A binder for this site on the bacterial GTPase Der faces a mixed surface: largely helical, with aromatic and aliphatic side chains lying among charged ones. Covering a nonpolar group releases water favorably, while covering a charge is costly unless it finds a partner. The starting design is a 69-residue minibinder with three helices. All structures here, and all judgments of whether an edit strengthens, weakens or maintains binding, come from computation rather than measurement.

Target sequence: MEVQLVEIRDAFNRLSFAFKEDLQNLRENLSKFSVTLFGRTMAGKSTLMEILTEGDGSSIGKGSQRTTRDVRKYMWNGLEITDVPRIGAFEGEDDEQIAFEAAKTADLILLLITDDAPQVAEAECFSRIVNLGKPIICIMNVKASIAEEKSLKLALRDVNKRFDMDRLDKIRNQFLMFSEQFGQTWSHIPFVYIHLKSAYAALKAEDPEKSRRFHEVSRIDYLKRRIVAVPYTPFDRHIERVV

Starting binder: MDYEEYDTEELELLIMIAFVKIGLEDEYYDFIDDMAINGNLTKDRLIEVLEGLIMAAVFQEFEESEENN

Predicted complex (target, then binder):
Amino acid sequence: MEVQLVEIRDAFNRLSFAFKEDLQNLRENLSKFSVTLFGRTMAGKSTLMEILTEGDGSSIGKGSQRTTRDVRKYMWNGLEITDVPRIGAFEGEDDEQIAFEAAKTADLILLLITDDAPQVAEAECFSRIVNLGKPIICIMNVKASIAEEKSLKLALRDVNKRFDMDRLDKIRNQFLMFSEQFGQTWSHIPFVYIHLKSAYAALKAEDPEKSRRFHEVSRIDYLKRRIVAVPYTPFDRHIERVV
Amino acid sequence: MDYEEYDTEELELLIMIAFVKIGLEDEYYDFIDDMAINGNLTKDRLIEVLEGLIMAAVFQEFEESEENN
């Protein structure tokens, strides 16, 4: 390399400044970014909504939330998450219409499932969601109890044992195989594996060490990092790389 | 420039932006998750990583400039 130290310093400062501008633009895009959450009955949709809205750093009292239209600021990075009727809970045309109309205007769809065996009725709903042509993150809530009678160390170990990726990949592949029935390809939809009970326990824990340990084992931050990255990558470029 | 004014979430986003700039966006999630698992998501460590990535982007630009000559 035949460059001067001054040229290296100038390039560093230029790139540093450009990255700071990109961060500003990303934060502005997140404030306009809408997310729609679809979820199977009993998959933990309400729990996930509470975790995401509390994760905005809004652990300060709920009373202050009541006083401002910017309740959306309790959402992580200003994201607005629209809660829609559960998959398989459509009791009439109005419920179904509300759910899919919300999804049509979303910038990102979160699809919440569990590590239970997939059902055909869910696959039909997946097909309709995929047909919307929106970015999708499929969230698998790994079901594990938190035994209150065990030590914190043993409880955390039990949760971690449920994150057996050979087992979870088999369940994911069972979902993906339904795509052929609908003439679709689902293999490029990212899956994220989390434990909502641990994330919720972390939110409610009074002991900071207990909170931190449950937060880590929940893997909720992996989901959050993927959500915030979607607006930075242009939708058409992101779709091309995934598909 | 002083990155001390940024919180850890902002530093993580800056690191992601740097990964995209150098063409390693597919490696970002594994990298940041490994930092989390190893207890390295501290402000001082994130700043060190970010500055290293900016330097990598600088050298990548100079290598591209030499190839065009």
């Amino acid at each position: 390399m035949e460059v001067q130290l001054v040229e290296i310093r100038d390039a560093f400062n230029r790139l540093s400044f450009a990255f700071k501008e990109d961060l500003q633009n990303l934060r502005e895009n997140l404030s306009k970014f809408s997310v729609t959450l679809f979820g199977r009955t009993m998959a933990g949709k309400s729990t996930l909504m509470e975790i995401l809205t509390e994760g905005d750093g809004s652990s300060i009292g709920k009373g202050s939330q009541r006083t401002t239209r910017d309740v959306r600021k309790y959402m992580w990075n200003g994201l607005e998450i629209t809660d829609v009727p559960r998959i398989g809970a459509f009791e009439g045309e109005d419920d179904e219409q509300i759910a899919f109309e919300a999804a049509k205007t979303a910038d990102l769809i979160l699809l919440l499932i569990t590590d239970d065996a997939p059902q055909v009725a869910e696959a039909e709903c997946f097909s309709r969601i995929v047909n919307l042509g929106k970015p999708i993150i499929c969230i698998m809530n790994v079901k594990a109890s938190i035994a209150e009678e065990k030590s914190l160390k043993l409880a955390l170990r039990d949760v971690n044992k449920r994150f057996d990726m050979d087992r979870l990949d088999k369940i994911r592949n069972q979902f993906l195989m339904f795509s052929e029935q609908f003439g679709q390809t689902w293999s490029h939809i990212p899956f994220v594996y989390i434990h909502l009970k641990s994330a919720y326990a972390a939110l409610k824990a009074e002991d900071p060490e207990k909170s931190r340990r449950f937060h880590e084992v929940s893997r909720i931050d992996y989901l959050k990092r993927r959500i915030v990255a979607v607006p930075y990558t242009p939708f058409d470029r992101h779709i091309e790389r995934v598909v | 420039m002083d990155y001390e004014e940024y919180d850890t979430e902002e530093l993580e986003l800056l690191i992601m932006i740097a990964f995209v700039k150098i063409g390693l966006e597919d490696e970002y999630y594994d990298f940041i998750d490994d930092m989390a698992i190893n207890g390295n998501l501290t402000k001082d460590r994130l700043i060190e990583v970010l500055e290293g990535l900016i330097m990598a982007a600088v050298f990548q630009e100079f290598e591209e400039s030499e190839e065009n000559n």

Each variant is built on the incumbent, the leading design at that point, and compared with it. Edited residues always belong to the binder.

The first variant is Asp2→Ser/Tyr29→Phe. Asp2 grazes target Lys20, and Tyr29, on helix 2, rests against target Tyr222, Arg225 and Arg226. The pair is predicted to bind better and becomes the incumbent. Ser2 makes a backbone hydrogen bond with Lys20, while Phe29 trades Tyr222 for target Ala229. A ring without a hydroxyl may suit that nonpolar neighbor, though either edit could be responsible.

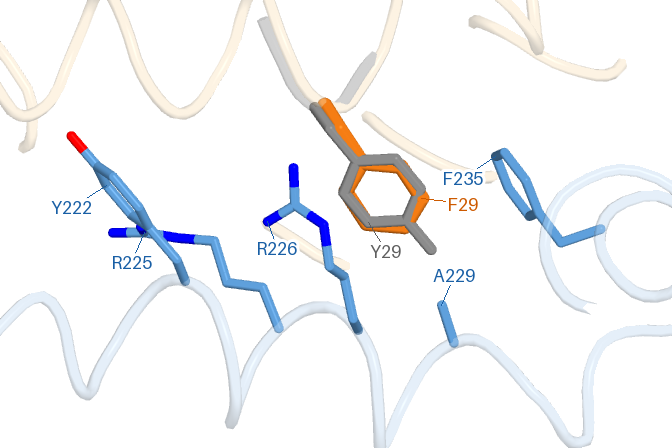
Tyr29→Phe near target Tyr222, Arg225, Arg226 and Ala229, with the old side chain gray, the new one orange and target residues blue. The close-ups each come from a single predicted structure, whose polar contacts are dashed; the text counts only contacts that most of the models share.

Glu61→Asn/Glu66→Asn removes two charges from helix 3. Glu61 pairs with target Arg14 and touches Leu15; Glu66 has no lasting partner. Predicted binding is essentially unchanged, and the incumbent stays. Asn61 loses the salt bridge, which suggests that it is dispensable, although a new one between binder Lys21 and target Asp22 may compensate.

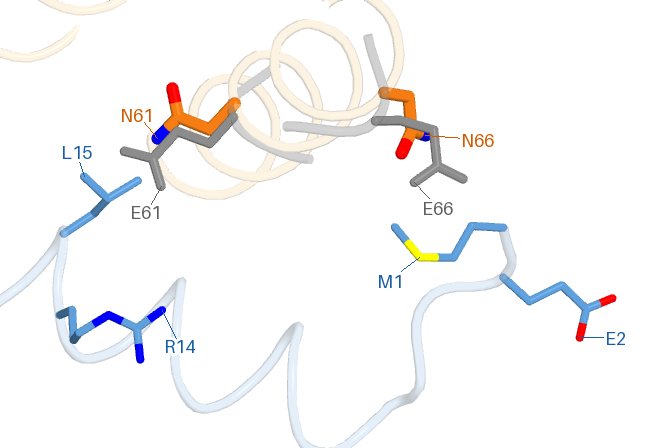
Glu61→Asn/Glu66→Asn with target Met1, Glu2, Arg14 and Leu15.

In Leu14→Lys/Ile37→Val/Glu51→Ile, the original leucine on helix 1 lies against target Phe19 and Leu23, the isoleucine brushes target Tyr222, and the glutamate meets target Phe12. By the model, binding is far less likely, and the edits are dropped. No reliable placement of the binder emerges. A lysine charge forced among nonpolar groups is a plausible cause.

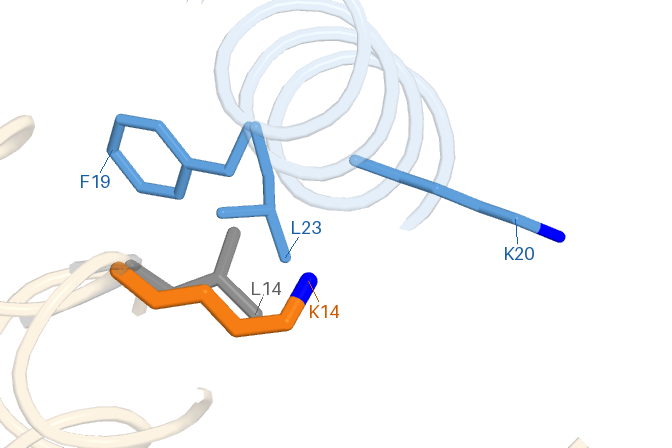
Leu14→Lys with target Phe19, Lys20 and Leu23.

Glu51→Leu/Val58→Asn alters two helix 3 residues that touch target Phe12, with Val58 also reaching target Ile8 and Ala11. This is expected to hurt greatly and is not kept. Leu51 retains Phe12, whereas Asn58 leaves it and hydrogen-bonds to the Ile8 backbone. That bond may be poor payment for lost nonpolar contact.

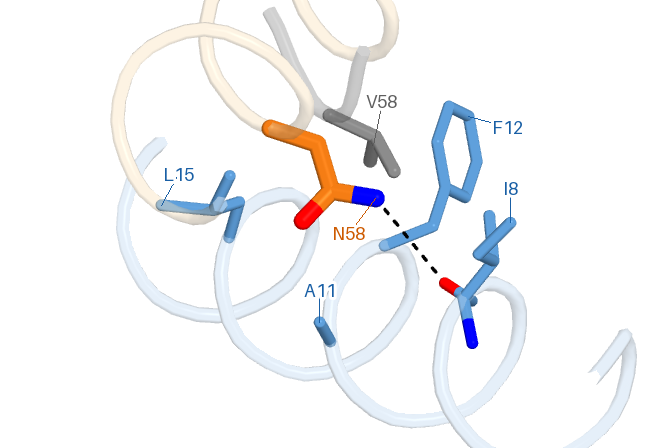
Val58→Asn among target Ile8, Ala11, Phe12 and Leu15.

Met16→Leu/Ala18→Glu acts on helix 1, where Met16 contacts target Ala229 and Tyr232 and Ala18 faces target Phe19. The variant is predicted to bind much worse, so the incumbent stands. Leu16 no longer reaches Tyr232, and Glu18 sets an acidic side chain against Phe19. Both the shorter reach and the cost of dehydrating a charge could contribute.

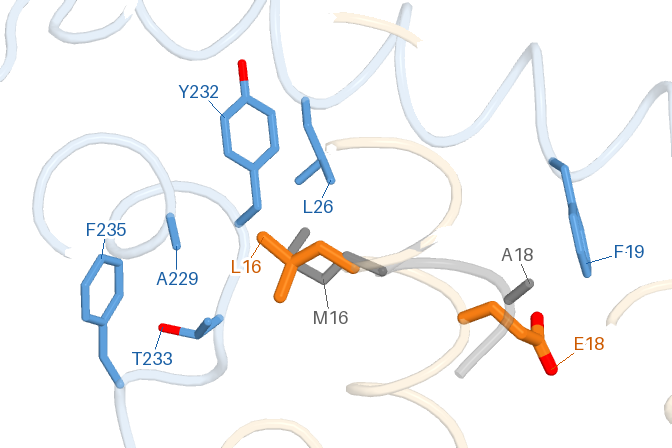
Met16→Leu/Ala18→Glu near target Phe19, Ala229 and Tyr232.

Next comes Ala18→Gln/Glu25→Thr/Phe29→Tyr. Ala18 touches target Phe19, Glu25 has no regular partner, and Phe29 meets target Arg225, Arg226 and Ala229. Together the edits are expected to hurt and are set aside. Gln18 gains a hydrogen bond to target Asp22, but binder Ile17 loses target Phe19 and Leu23, and Tyr29 loses Ala229. A larger residue at 18 may disturb its neighbor's fit.

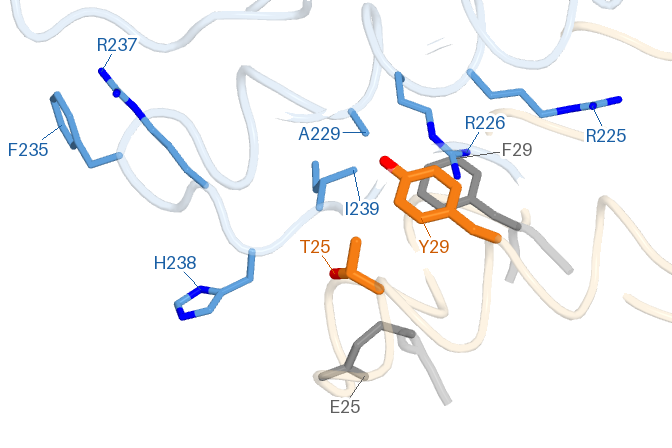
Glu25→Thr/Phe29→Tyr with target Arg225, Arg226, Ala229 and Arg237.

Ala57→Tyr/Phe62→Asp replaces an alanine that skims target Leu15 and a ring that covers target Glu7 and Ile8. The model makes binding much less likely, and neither edit is retained. Tyr57 reaches target Leu15 and Phe19, but Asp62 disengages, as does binder Glu61. The acid may be repelled by Glu7, or the tyrosine may crowd the interface.

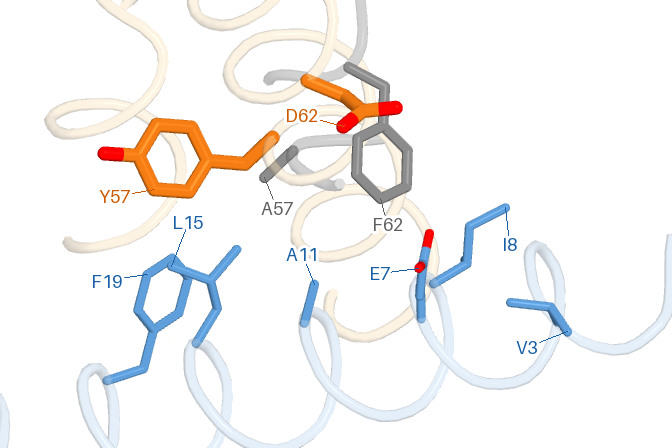
Ala57→Tyr/Phe62→Asp beside target Glu7, Ile8, Leu15 and Phe19.

Val20→Phe/Phe29→Gln changes the valine lying on target Tyr232 and the ring spanning target Arg225, Arg226 and Ala229. It is predicted to bind worse and is discarded. Phe20 keeps Tyr232, while Gln29 holds only Arg226, which loses its salt bridge to binder Asp33. Thinner packing along helix 2 is a likely explanation.

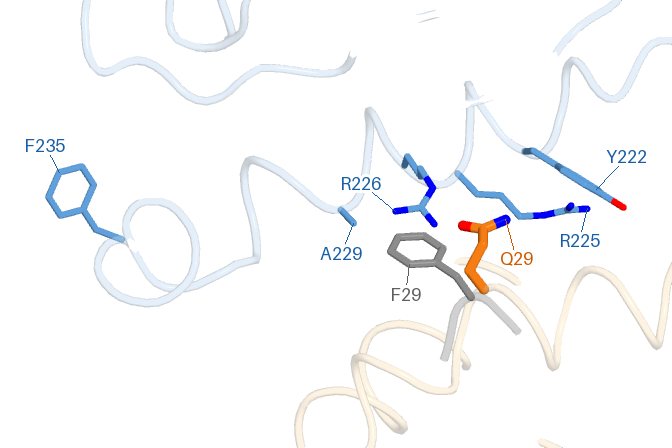
Phe29→Gln with target Tyr222, Arg225, Arg226 and Ala229.

Ile17→Tyr/Phe29→Asp/Asp33→Phe involves two helices. Ile17 nestles among target Phe19, Asp22, Leu23 and Tyr232; Phe29 leans on target Arg225 and Arg226, and Asp33 pairs with their charges. The combination is expected to hurt severely and goes no further. The modelled complex is too uncertain to read contacts from, though tyrosine may be too bulky for position 17.

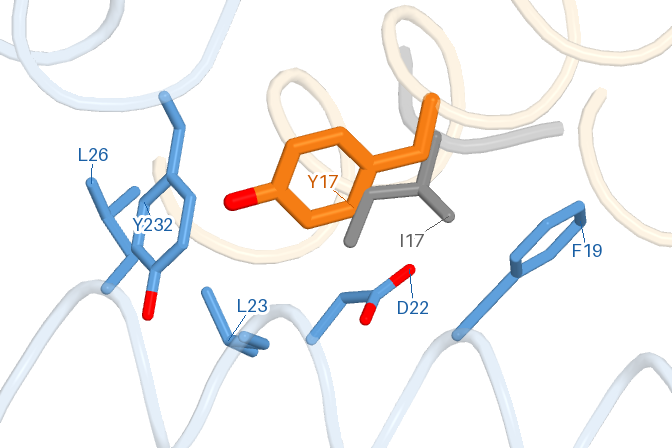
Ile17→Tyr among target Phe19, Asp22, Leu23, Leu26 and Tyr232.

In Tyr6→Arg/Leu14→Gln, both original residues touch target Leu23, with Tyr6 also on target Lys20 and Leu14 on target Phe19. Predicted binding is far worse, leaving the incumbent in place. Arg6 finds no stable partner, and both Gln14 and binder Ile17 lose Phe19. As with lysine earlier, a polar residue at 14 seems unsuitable, although neither was tried alone.

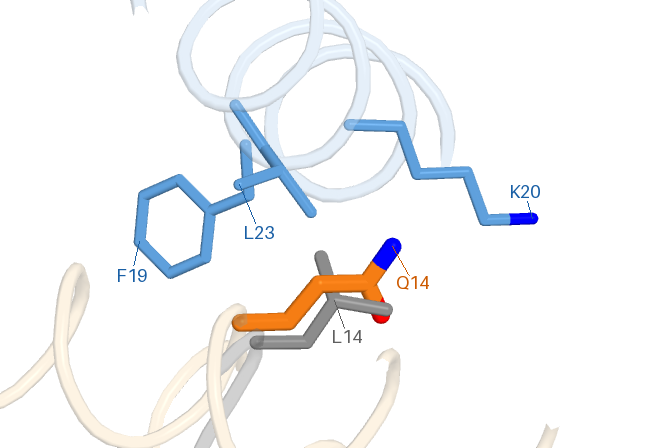
Leu14→Gln beside target Phe19, Lys20 and Leu23.

Tyr3→Phe/Glu9→Phe/Val20→Phe introduces three phenylalanines. Tyr3 hydrogen-bonds to target Ser16 and touches Lys20, Glu9 has no consistent contact, and Val20 meets target Tyr232. The variant is predicted to bind better and becomes the incumbent. Phe3 lies against Ser16 and Lys20, Phe9 reaches target Asn77, and Phe20 extends to target Thr233. Salt bridges also rearrange: binder Lys21 and Asp26 pair with target Asp22 and Arg237, respectively, while binder Asp33 releases target Arg225 and Arg226. Added buried surface may explain the gain, but no single edit can claim it.

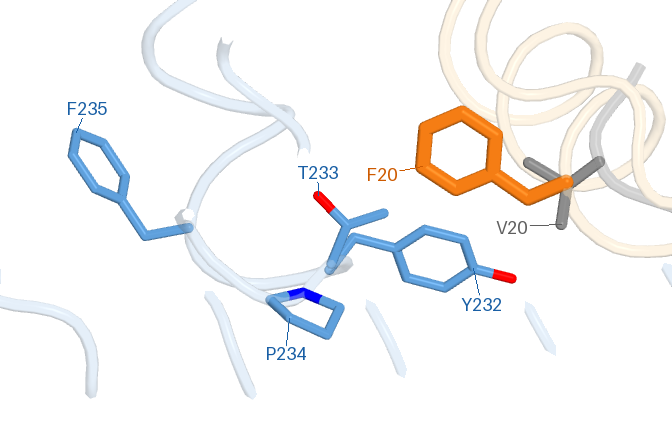
Val20→Phe with target Tyr232, Thr233, Pro234 and Phe235.

Glu12→Asp/Glu51→Asp/Val58→Ser shrinks three side chains. Glu12 pairs with target Arg225, Glu51 touches target Phe12, and Val58 sits among target Ile8, Ala11, Phe12 and Leu15. Binding is far less likely by the model, and the variant is rejected. Asp12 keeps its bridge, Asp51 only grazes Phe12, and Ser58 hydrogen-bonds to the Phe12 backbone while losing Ile8 and Leu15. Again, a polar bond seems not to replace nonpolar packing.

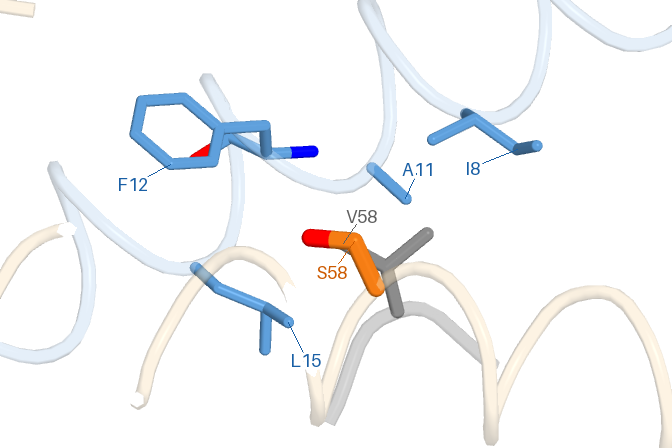
Val58→Ser among target Ile8, Ala11, Phe12 and Leu15.

In Ala57→Gly/Phe59→Leu/Glu61→Asn, the alanine and phenylalanine lightly touch target Leu15 and Ile8, respectively, and the glutamate engages target Arg14 and Leu15. These edits are expected to hurt and are left behind. Gly57 and Asn61 lack lasting contacts, while Leu59 still brushes Ile8. Since Asn61 was tolerated earlier, glycine loosening helix 3 is a reasonable suspicion.

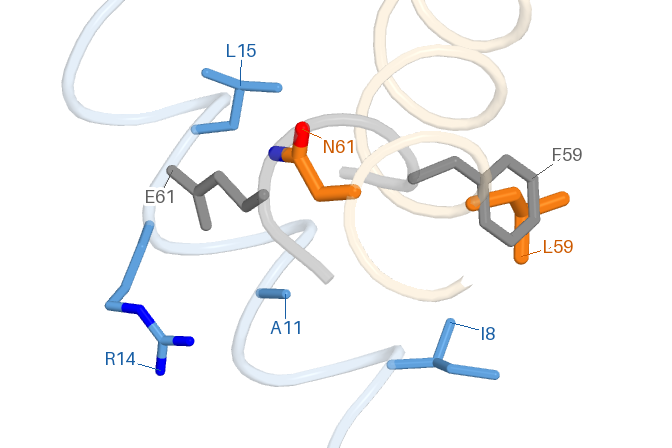
Phe59→Leu/Glu61→Asn with target Ile8, Ala11, Arg14 and Leu15.

Phe9→Leu/Ile17→Glu/Asp26→Asn changes the partners of target Asn77 and Arg237, along with the isoleucine enclosed by target Phe19, Asp22, Leu23, Leu26 and Tyr232. The result is predicted to bind much worse and is dropped. Leu9 keeps Asn77, Asn26 loses the salt bridge, and Glu17 gives up both leucines while sitting close to Asp22. Like charges in a mostly nonpolar pocket are probably costly.

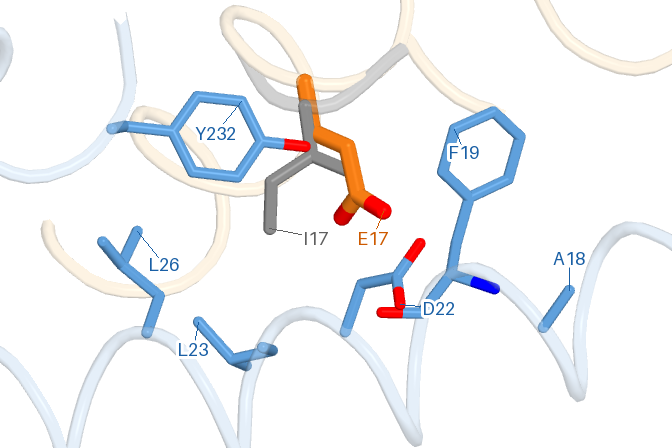
Ile17→Glu among target Phe19, Asp22, Leu23, Leu26 and Tyr232.

Gly39→Asn/Ile54→Ser alters a loop glycine that skims target Glu216 and a helix 3 isoleucine spanning target Phe12, Ser16 and Phe19. The model makes binding far less likely, and the incumbent holds. Asn39 hydrogen-bonds to target Arg212, but Ser54 scarcely reaches either ring, and contacts near the binder's N-terminus are lost. The gap left at 54 probably outweighs the new bond.

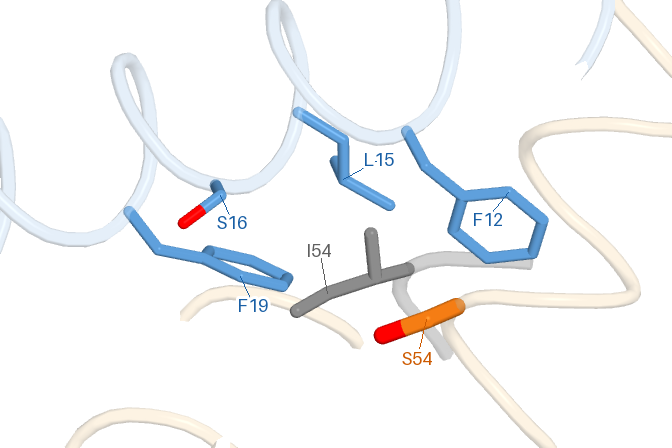
Ile54→Ser with target Phe12, Leu15, Ser16 and Phe19.

Ile54→Gln/Met55→Phe replaces that same isoleucine and its neighbor, which rests on target Ile8 and Phe12. The pair is expected to hurt substantially and is not adopted. The binder shifts on the target: Gln54 meets Phe12 and Leu15 but loses Ser16 and Phe19, and Phe55 only brushes Phe12. Both shape and polarity seem to matter here.

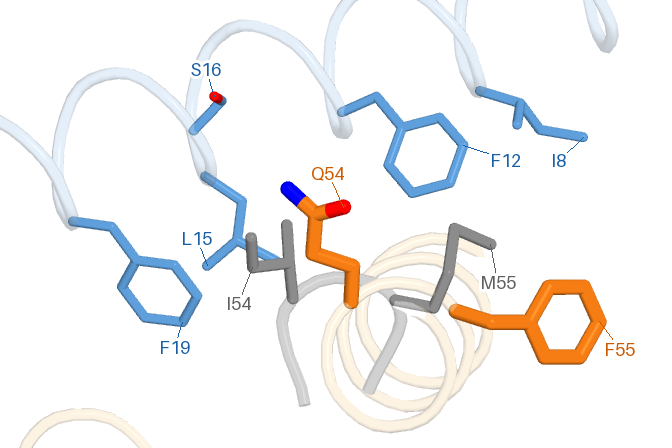
Ile54→Gln/Met55→Phe beside target Ile8, Phe12, Leu15 and Phe19.

In Asp33→Leu/Glu66→Asp, the original Asp33 hydrogen-bonds to target Tyr222, pairs with target Arg241 and touches target Val243, while Glu66 is unengaged. Predicted binding is worse, and the edits are not kept. Leu33 retains only packing against Tyr222, and Asp66 hydrogen-bonds to the backbone of target Met1. Losing the polar partners of position 33 is the likelier cause.

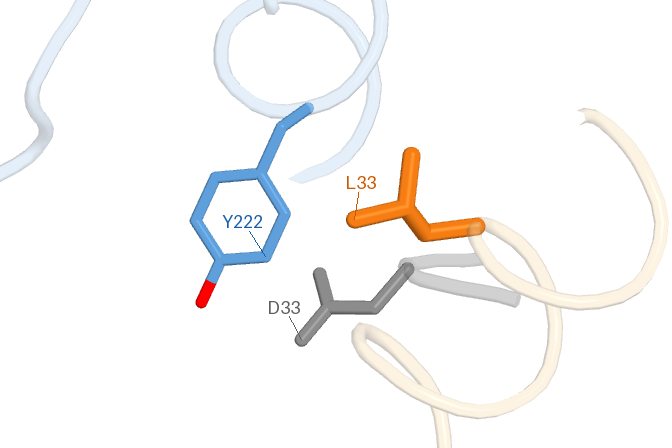
Asp33→Leu beside target Tyr222, with the old binder superimposed on the new pose.

The best design overall carries Asp2→Ser/Tyr3→Phe/Glu9→Phe/Val20→Phe/Tyr29→Phe and is predicted to bind far better than the start, with a confidently modelled interface.

Final binder: MSFEEYDTFELELLIMIAFFKIGLEDEYFDFIDDMAINGNLTKDRLIEVLEGLIMAAVFQEFEESEENN

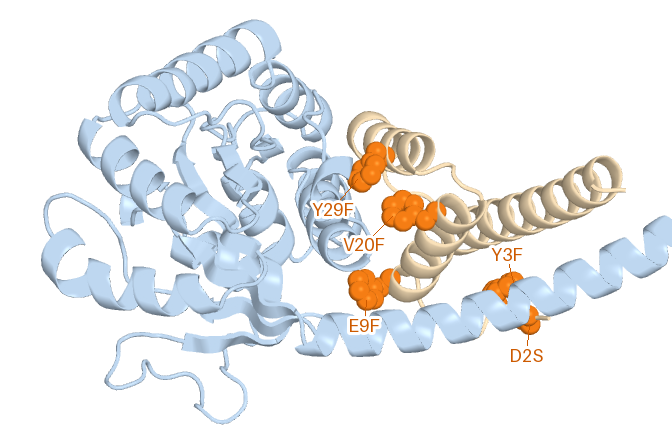
The whole final complex, with the target pale blue, the binder pale orange and side chains that differ from the start as orange spheres.

The predictions favor a nonpolar core, though grouped edits make each position's role an inference. On helix 1, that means aliphatic Leu14 and Ile17 against target Phe19 and Leu23, a small Ala18, and a Met16 long enough to reach target Tyr232. On helix 3, it means Ile54, Met55, Val58 and Phe62 along the target surface from Ile8 to Phe19. Around this core, the predictions favor phenylalanines at binder positions 3, 9, 20 and 29, and an aspartate at 33 facing target Tyr222 and Arg241. They disfavor charged or polar replacements in the core, an acid next to target Asp22, and any trade of snug nonpolar packing for an isolated hydrogen bond.